Student: The target is a SpoIIAA-like protein from Flavobacteriaceae, with this sequence: MCVINKWESEGFIYEASGIVTTDEIIEATEAFYNVPEGFVPRYQIVNALKVEDIYYNPVELVNIAADDLAFSRKYPEMKIALIAKEGPVMDNMMKYLKISWAINNAWEFRVFSSLDAARDWLGLIPA

The starting minibinder is: NKDEILKKIIKLLPKILEKNKDEFDSSDSAFDFLVKLLEAIVDFVRSDGSSSKELIEFLKKQI

This is the structural model for those sequences.
């Protein structure tokens, strides 16, 4: 259980490891919603490659997606890169994507198995 | 404003899903129900409610 989040020059990165809880996800989401003054975020990276398990249920994903939808009206041109290994964590990310698409969130969501692939999709130059 | 209404309705979905959990064979069928319900709610909100008497009746039963 370790959640690291930080702002990059044009976006936000959220890195998690171990066992992730709903409270940790809420804290990271709140950090993302507290956009620094003068920033216009263009992406969020969720790097869950080191995550072993997530204690969640579909209900909790709905709450997160609803908050994202409201936030998306401020920043409609957002790209969301979700990164996980094949398995239960990837399955959870796919469920989150289905929910976000079902509520017609305008953000562009994509799943990857590596950080490098995600950053290539975002057009980022590695730091 | 329609997005605020949608957010409020979506925040009720967890309670609706819990109230109906005995009707599902598996977590996958509960998830499929959730997705279909979300799609109907979005259509309802965006169509100004004109096509959705069945949705309104269903939601009234859940509250």
């Amino acid at each position: 259980m370790c959640v690291i989040n930080k702002w990059e020059s044009e976006g936000f990165i959220y890195e998690a490891s171990g066992i992730v809880t709903t409270d940790e996800i809420i804290e990271a989401t709140e950090a993302f919603y507290n956009v620094p003054e003068g920033f216009v975020p263009r992406y969020q990276i969720v790097n869950a490659l080191k995550v072993e398990d997530i204690y969640y249920n579909p209900v909790e994903l709905v709450n997160i997606a609803a908050d994202d939808l409201a936030f998306s009206r401020k920043y409609p041109e957002m790209k969301i890169a979700l990164i996980a290994k094949e398995g239960p964590v990837m399955d959870n990310m796919m469920k989150y994507l289905k929910i976000s698409w079902a509520i017609n969130n305008a953000w562009e969501f994509r799943v990857f198995s590596s950080l490098d692939a995600a950053r290539d999709w975002l057009g980022l130059i590695p730091a | 404003n329609k997005d605020e209404i949608l957010k409020k309705i979506i925040k009720l979905l967890p309670k609706i899903l819990e109230k109906n959990k005995d009707e599902f064979d598996s977590s996958d069928s509960a998830f499929d129900f959730l997705v279909k319900l979300l799609e109907a709610i979005v259509d309802f909100v965006r169509s100004d409610g004109s096509s959705s008497k069945e949705l309104i009746e269903f939601l009234k039963k859940q509250i």

Tutor: All structures and effects here come from computation, not from experiment.

Student: The binder's Phe31, in helix 3, lies against the target's Lys95, Lys98 and Ile99. What does p.Phe31Trp do?

Tutor: Predicted affinity decreases, and the starting design remains the incumbent. The variant cannot be placed reliably on the target, so its contacts are unknown. The larger indole may not fit the space available.

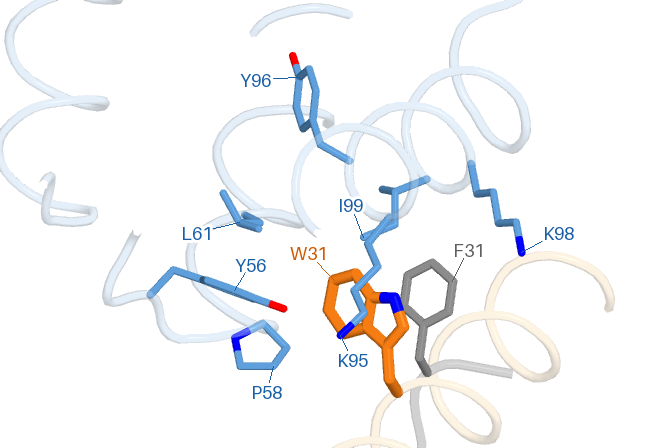
The mutation p.Phe31Trp near target Pro58, Lys95, Lys98 and Ile99, with the old side chain gray, the new one orange and target residues blue. Only one of the repeated predictions is pictured each time, with dashes for its possible hydrogen bonds; the discussion ignores those that don't recur across predictions.

Student: In the same helix, Leu38 touches the target's Ile103. What about p.Leu38Phe?

Tutor: It is predicted to be deleterious and is dropped. Again the binding arrangement is uncertain, so I can only suggest that a rigid ring suits this hydrophobic spot less well than leucine.

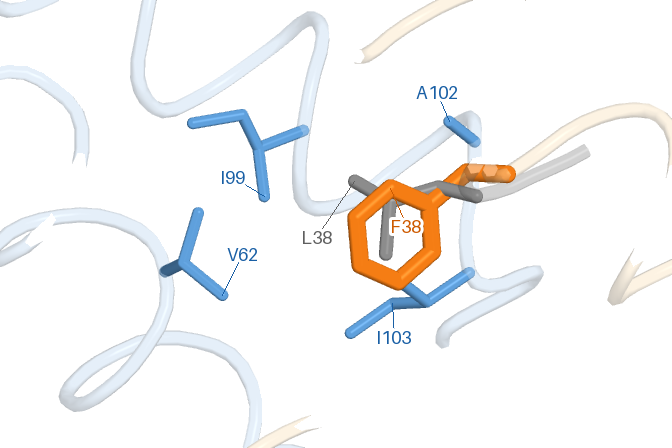
The mutation p.Leu38Phe, laid onto the earlier design's pose, with target Val62, Ile99, Ala102 and Ile103.

Student: Pro14, in binder helix 1, rests on the target's Val59. How does p.Pro14Ala fare?

Tutor: Predicted affinity increases greatly, making this the incumbent. Ala14 only grazes target Val59, Val62 and Asn63, while binder Leu38 now reaches Val62. Proline lacks the amide hydrogen a helix needs, so alanine probably helps by letting the helix form and settle properly.

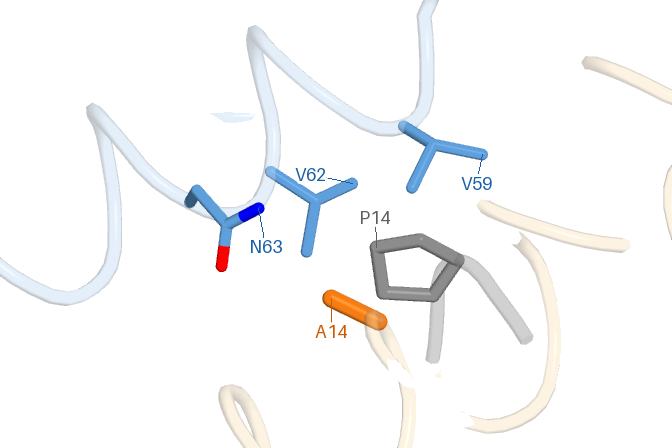
The mutation p.Pro14Ala with target Val59, Val62 and Asn63.

Student: Val42, in helix 3, now just brushes the target's Ala102 and Ile103. And p.Val42Thr?

Tutor: Predicted affinity is higher, and the mutation is carried forward. Thr42 sits against Ile103 and hydrogen-bonds to the backbone of Ala102, so the likely advantage is a hydroxyl added to a valine-like shape. Elsewhere, binder Lys21 and Asp25 gain hydrogen bonds to target Asn57 and Tyr55, respectively. Binder Leu17 leaves Val59, and Asp28 loses its salt bridge to Lys95.

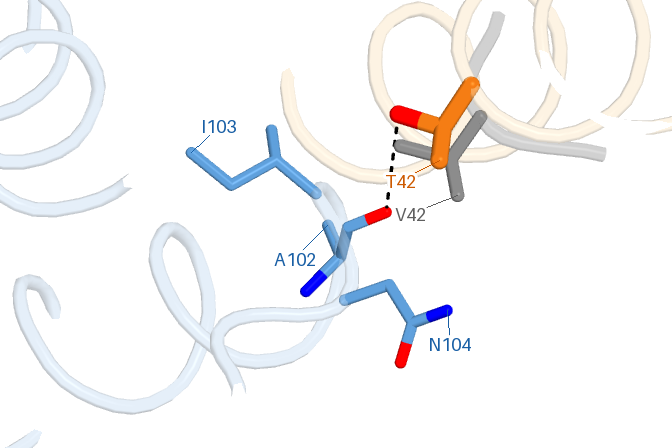
The mutation p.Val42Thr with target Ala102, Ile103 and Asn104.

Student: Lys7, in helix 1, touches the target's Ala66 and forms a salt bridge with Asp67. What happens with p.Lys7His?

Tutor: Predicted affinity decreases, so Lys7 stays. His7 contacts Ala66 and Ala70 and hydrogen-bonds to Asp67, but a mostly uncharged ring probably cannot replace the ion pair. Binder Lys11 gains a hydrogen bond to Asn63, while Lys21 lets go of Asn57 and Val59.

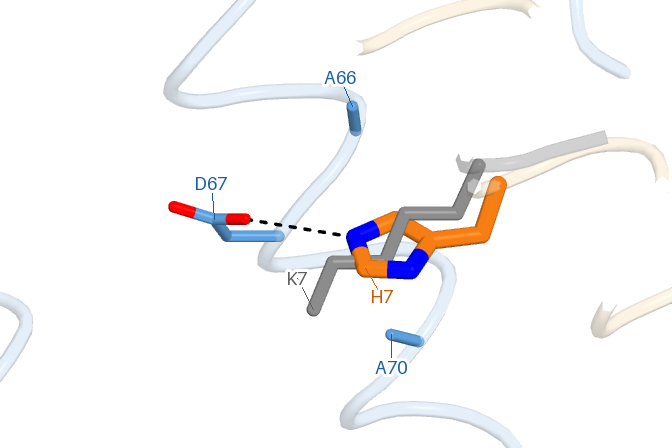
The mutation p.Lys7His with target Ala66, Asp67 and Ala70.

Student: Glu23, in helix 2, makes no lasting contact with the target. What does p.Glu23Phe bring?

Tutor: It is predicted to be neutral and is not kept. The ring finds no steady partner either, which may explain why. Binder Leu17 and Leu34 pick up target Val59 and Pro58, to no evident benefit.

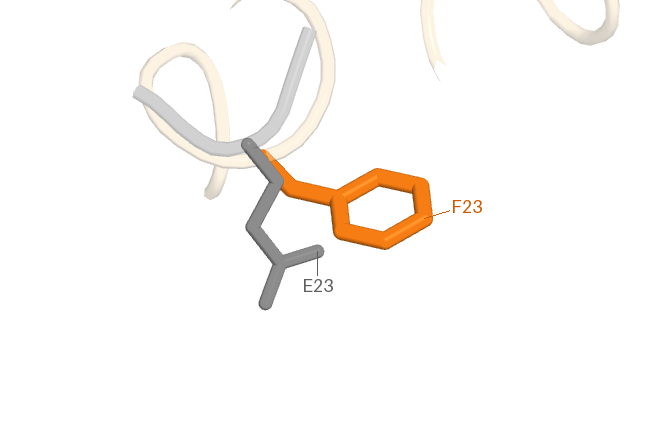
The mutation p.Glu23Phe, with no target residue close enough to be drawn.

Student: Also in helix 2, Lys21 touches the target's Asn57 and Val59, with a backbone hydrogen bond to Asn57, and Asp22 skims Asn57. What if p.Lys21Asn and p.Asp22Asn come together?

Tutor: Predicted affinity is lower, and the incumbent stands. Neither asparagine holds the target, and binder Asp25 loses Tyr55 and Pro58. This stretch seems to disengage, though the responsibility cannot be divided between the mutations.

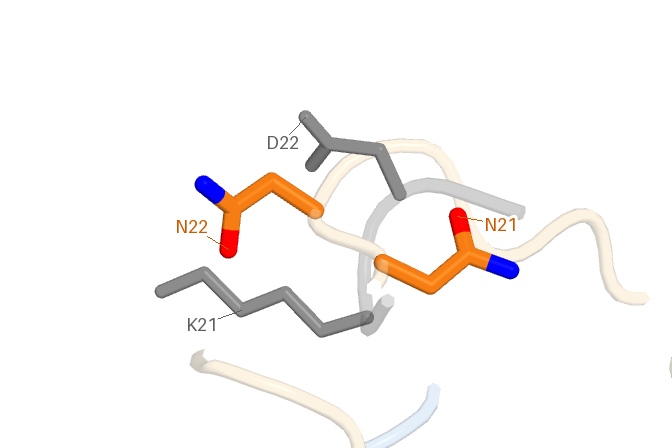
The mutations p.Lys21Asn and p.Asp22Asn, with the old binder laid onto the new pose and no target residue close enough to be drawn.

Student: In helix 1, Leu6 meets the target's Leu69, while Lys11 touches Ala66 and forms a salt bridge with Asp67. How about p.Leu6Ile with p.Lys11Tyr?

Tutor: The pair is predicted to be strongly deleterious and is discarded. Ile6 still meets Leu69. Tyr11 lies along Asn63, Ala66 and Asp67 and hydrogen-bonds to Asp67, while binder Lys21 loses its contacts. I suspect the missing positive charge, but this variant does not isolate it.

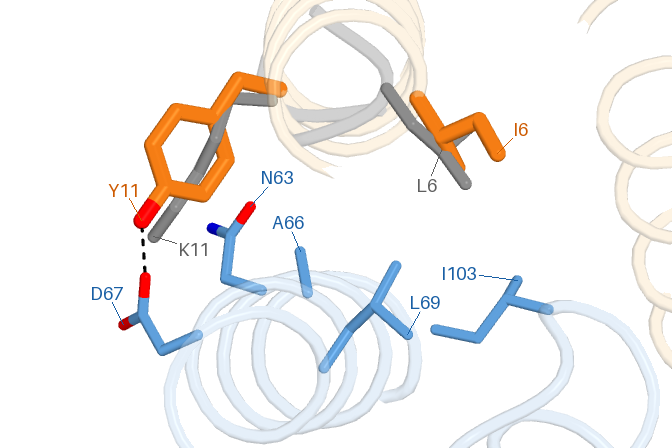
The mutations p.Leu6Ile and p.Lys11Tyr with target Asn63, Ala66, Asp67, Leu69 and Ile103.

Student: Glu18, in helix 1, grazes the target's Val59, and Val35, in helix 3, grazes Lys98 and Ala102. What comes of p.Glu18Gln plus p.Val35Ile?

Tutor: Predicted affinity is essentially unchanged, so neither is adopted. Gln18 remains peripheral, while Ile35 nestles against Lys98, Ile99 and Ala102. That extra packing brings no net gain, and the contacts do not show why.

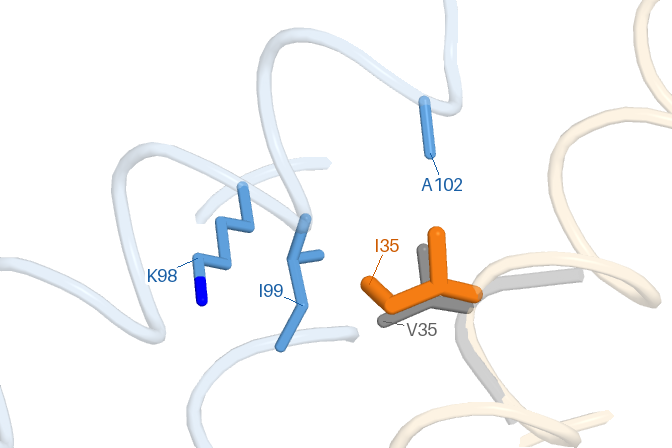
The mutation p.Val35Ile with target Lys98, Ile99 and Ala102.

Student: Binder Lys11 pairs with target Asp67, and Lys21 holds Asn57 and Val59. What is the effect of p.Lys11Asp with p.Lys21Pro?

Tutor: Predicted affinity decreases sharply, and both lysines stay. Asp11 puts a negative charge beside Asp67, Pro21 has no steady contact, and binder Asp25 loses Tyr55 and Pro58. Binder Leu17 and Glu18 reach Val59, and Arg46 bonds to the Ile103 backbone, without compensating. Charge repulsion and a disturbed helix 2 could both contribute.

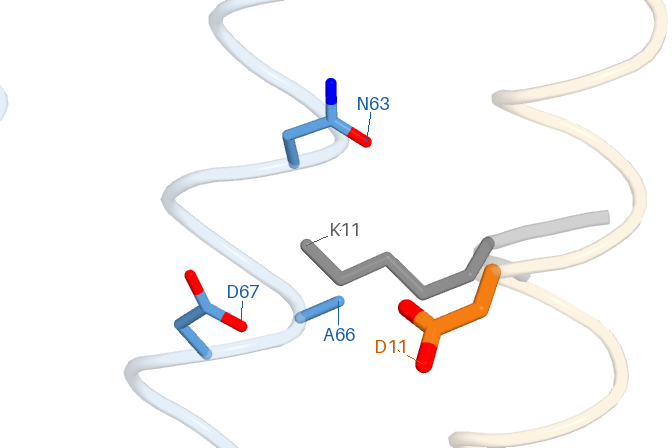
The mutation p.Lys11Asp with target Asn63, Ala66 and Asp67.

Student: And p.Lys11His alone, at that same position facing the target's Ala66 and Asp67?

Tutor: Predicted affinity is much lower, so it is rejected. His11 hydrogen-bonds to Asn63 and Asp67, but the salt bridge and Ala66 contact vanish, as do binder Lys21's contacts. Here the loss traces to position 11 alone, suggesting that hydrogen bonds cannot stand in for lysine's charge and reach.

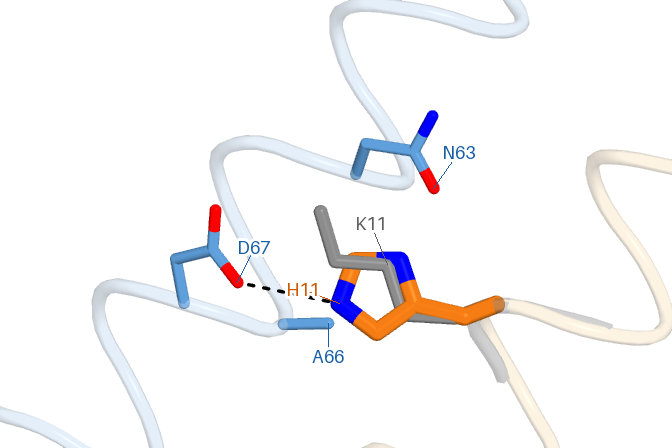
The mutation p.Lys11His with target Asn63, Ala66 and Asp67.

Student: Phe24, in helix 2, leans on the target's Pro58. What does p.Phe24Val do?

Tutor: It is predicted to be neutral, leaving the incumbent in place. Val24 still touches Pro58, so a ring appears unnecessary. Binder Lys11 and Arg46 add hydrogen bonds to Asn63 and the Ile103 backbone, and Asp25 meets Asn57, without a net advantage.

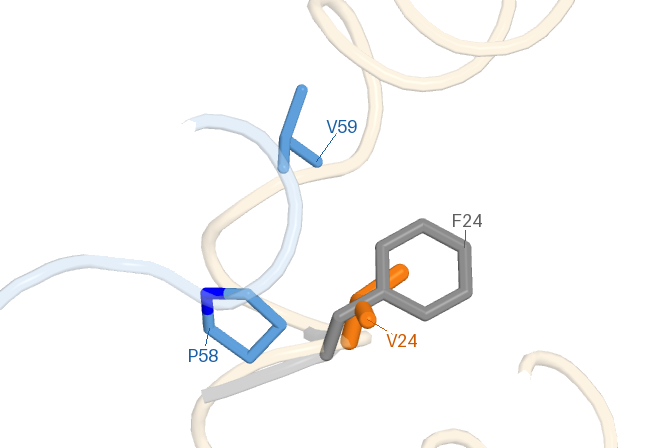
The mutation p.Phe24Val with target Pro58 and Val59.

Student: Binder Phe31 now spans the target's Pro58, Lys95, Lys98 and Ile99, and Lys21 sits on Asn57 and Val59. What about p.Lys21Asn with p.Phe31Met?

Tutor: There is a large decrease in predicted affinity, and neither is kept. Met31 retains Pro58 and Lys95 but loses Lys98 and Ile99. Asn21 and Asp25 come away from the target, although binder Ser26 and Val35 reach Pro58 and Lys98. Methionine may fill the site less well, but p.Lys21Asn was also in an earlier variant with lower predicted affinity, so either could be responsible.

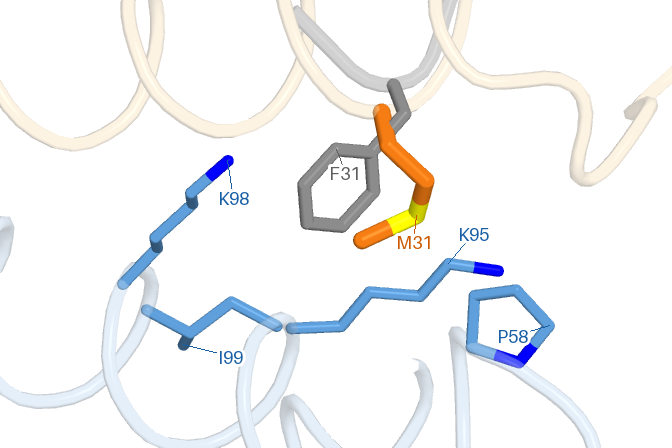
The mutation p.Phe31Met with target Pro58, Lys95, Lys98 and Ile99.

Student: With binder Glu18 at the fringe of target Val59 and Phe24 on Pro58, how do p.Glu18Asp and p.Phe24Tyr fare?

Tutor: Predicted affinity stays about the same, as does the incumbent. Asp18 still skims Val59 and Tyr24 still covers Pro58. Both positions seem tolerant, probably because they lie at the rim.

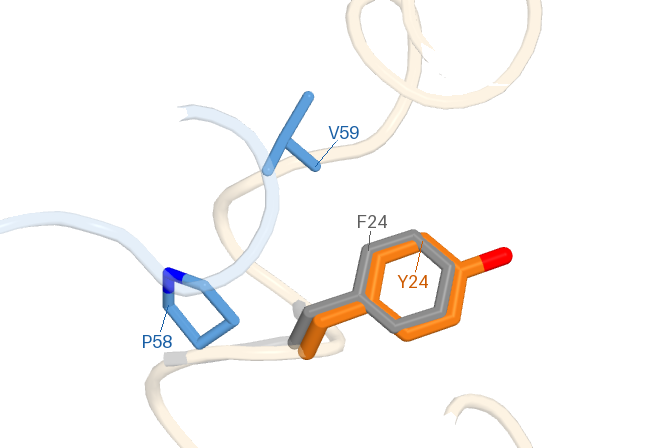
The mutation p.Phe24Tyr with target Pro58 and Val59.

Student: Neither the binder's Asn20, in a loop, nor Phe33, in helix 3, steadily touches the target. What follows from p.Asn20Asp with p.Phe33Leu?

Tutor: Together they are predicted to be beneficial, and this variant becomes the incumbent. Neither new residue holds the target. The salt bridge to target Arg73 passes from binder Asp3 to Glu4, and Arg46 hydrogen-bonds to the Ile103 backbone, a bond also seen in variants that did not improve. The effect may work through the binder's own fold, but the contacts do not settle this, and neither mutation can be credited alone.

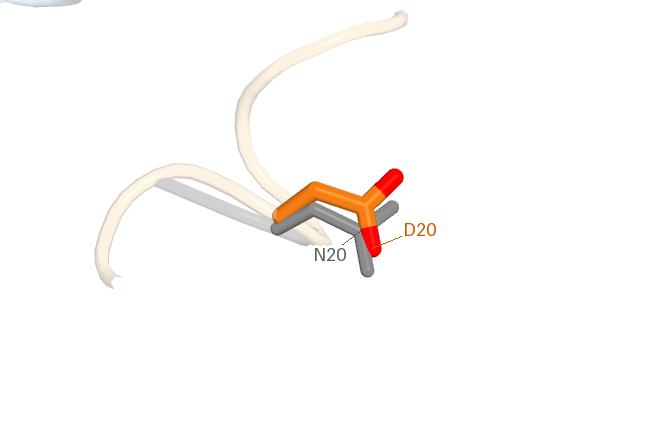
The mutation p.Asn20Asp, with no target residue close enough to be drawn.

Student: Binder Asn1 lightly touches the target's Arg73, and Lys11 still contacts Ala66 and pairs with Asp67. What about p.Asn1Ile with p.Lys11Gln?

Tutor: Predicted affinity is far lower, and the pair is dropped. Ile1 has no steady contact, and Gln11 keeps only a hydrogen bond to Asp67. The mutations are not separated, but every replacement tried for Lys11 loses the salt bridge and comes with a large predicted decrease, which points to the charge.

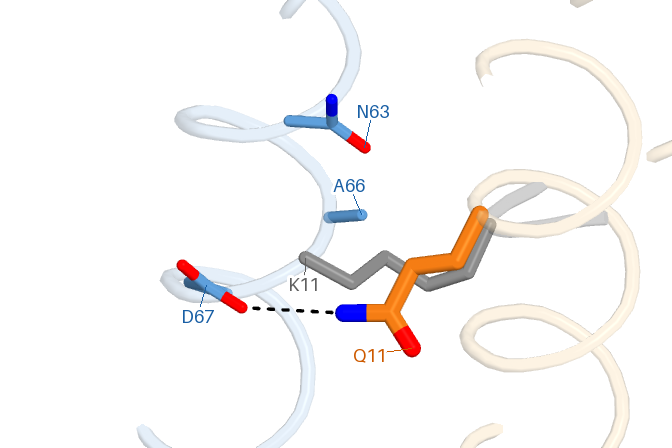
The mutation p.Lys11Gln with target Asn63, Ala66 and Asp67.

Student: Which design is best overall?

Tutor: The one carrying p.Pro14Ala, p.Asn20Asp, p.Phe33Leu and p.Val42Thr. Its predicted affinity is far higher than the starting design's, and its interface is modelled with confidence. Its sequence is: NKDEILKKIIKLLAKILEKDKDEFDSSDSAFDLLVKLLEAITDFVRSDGSSSKELIEFLKKQI

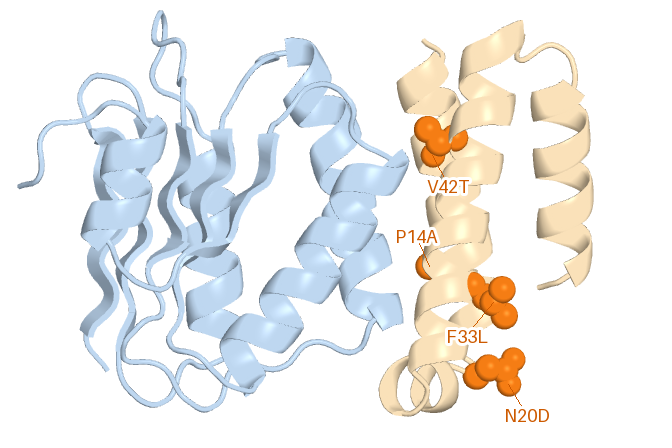
The final complex, with the target pale blue, the binder pale orange and side chains that differ from the start as orange spheres.

Student: So what does this target want from a binder?

Tutor: The predictions favor long, positive side chains at binder positions 7 and 11, facing target Asp67, and an unbroken helix 1 with alanine at 14. Binder Leu6, Ile10, Leu34 and Leu38 cover the hydrophobic surface of target Val62, Ala66, Leu69, Ile99 and Ile103, while Phe31 fits among Pro58, Lys95, Lys98 and Ile99. Position 42 favors threonine, whose hydroxyl can reach the Ala102 backbone. At the edges, binder Lys21 and Asp25 hold target Asn57 and Tyr55, and an acidic residue near the N-terminus meets Arg73.

Positions 18, 23, 24 and 35 appear to tolerate the changes tried. The predictions argue against proline at 14, bulkier rings at 31 or 38, giving up the positive charges beside Asp67 and, less certainly, replacing Lys21.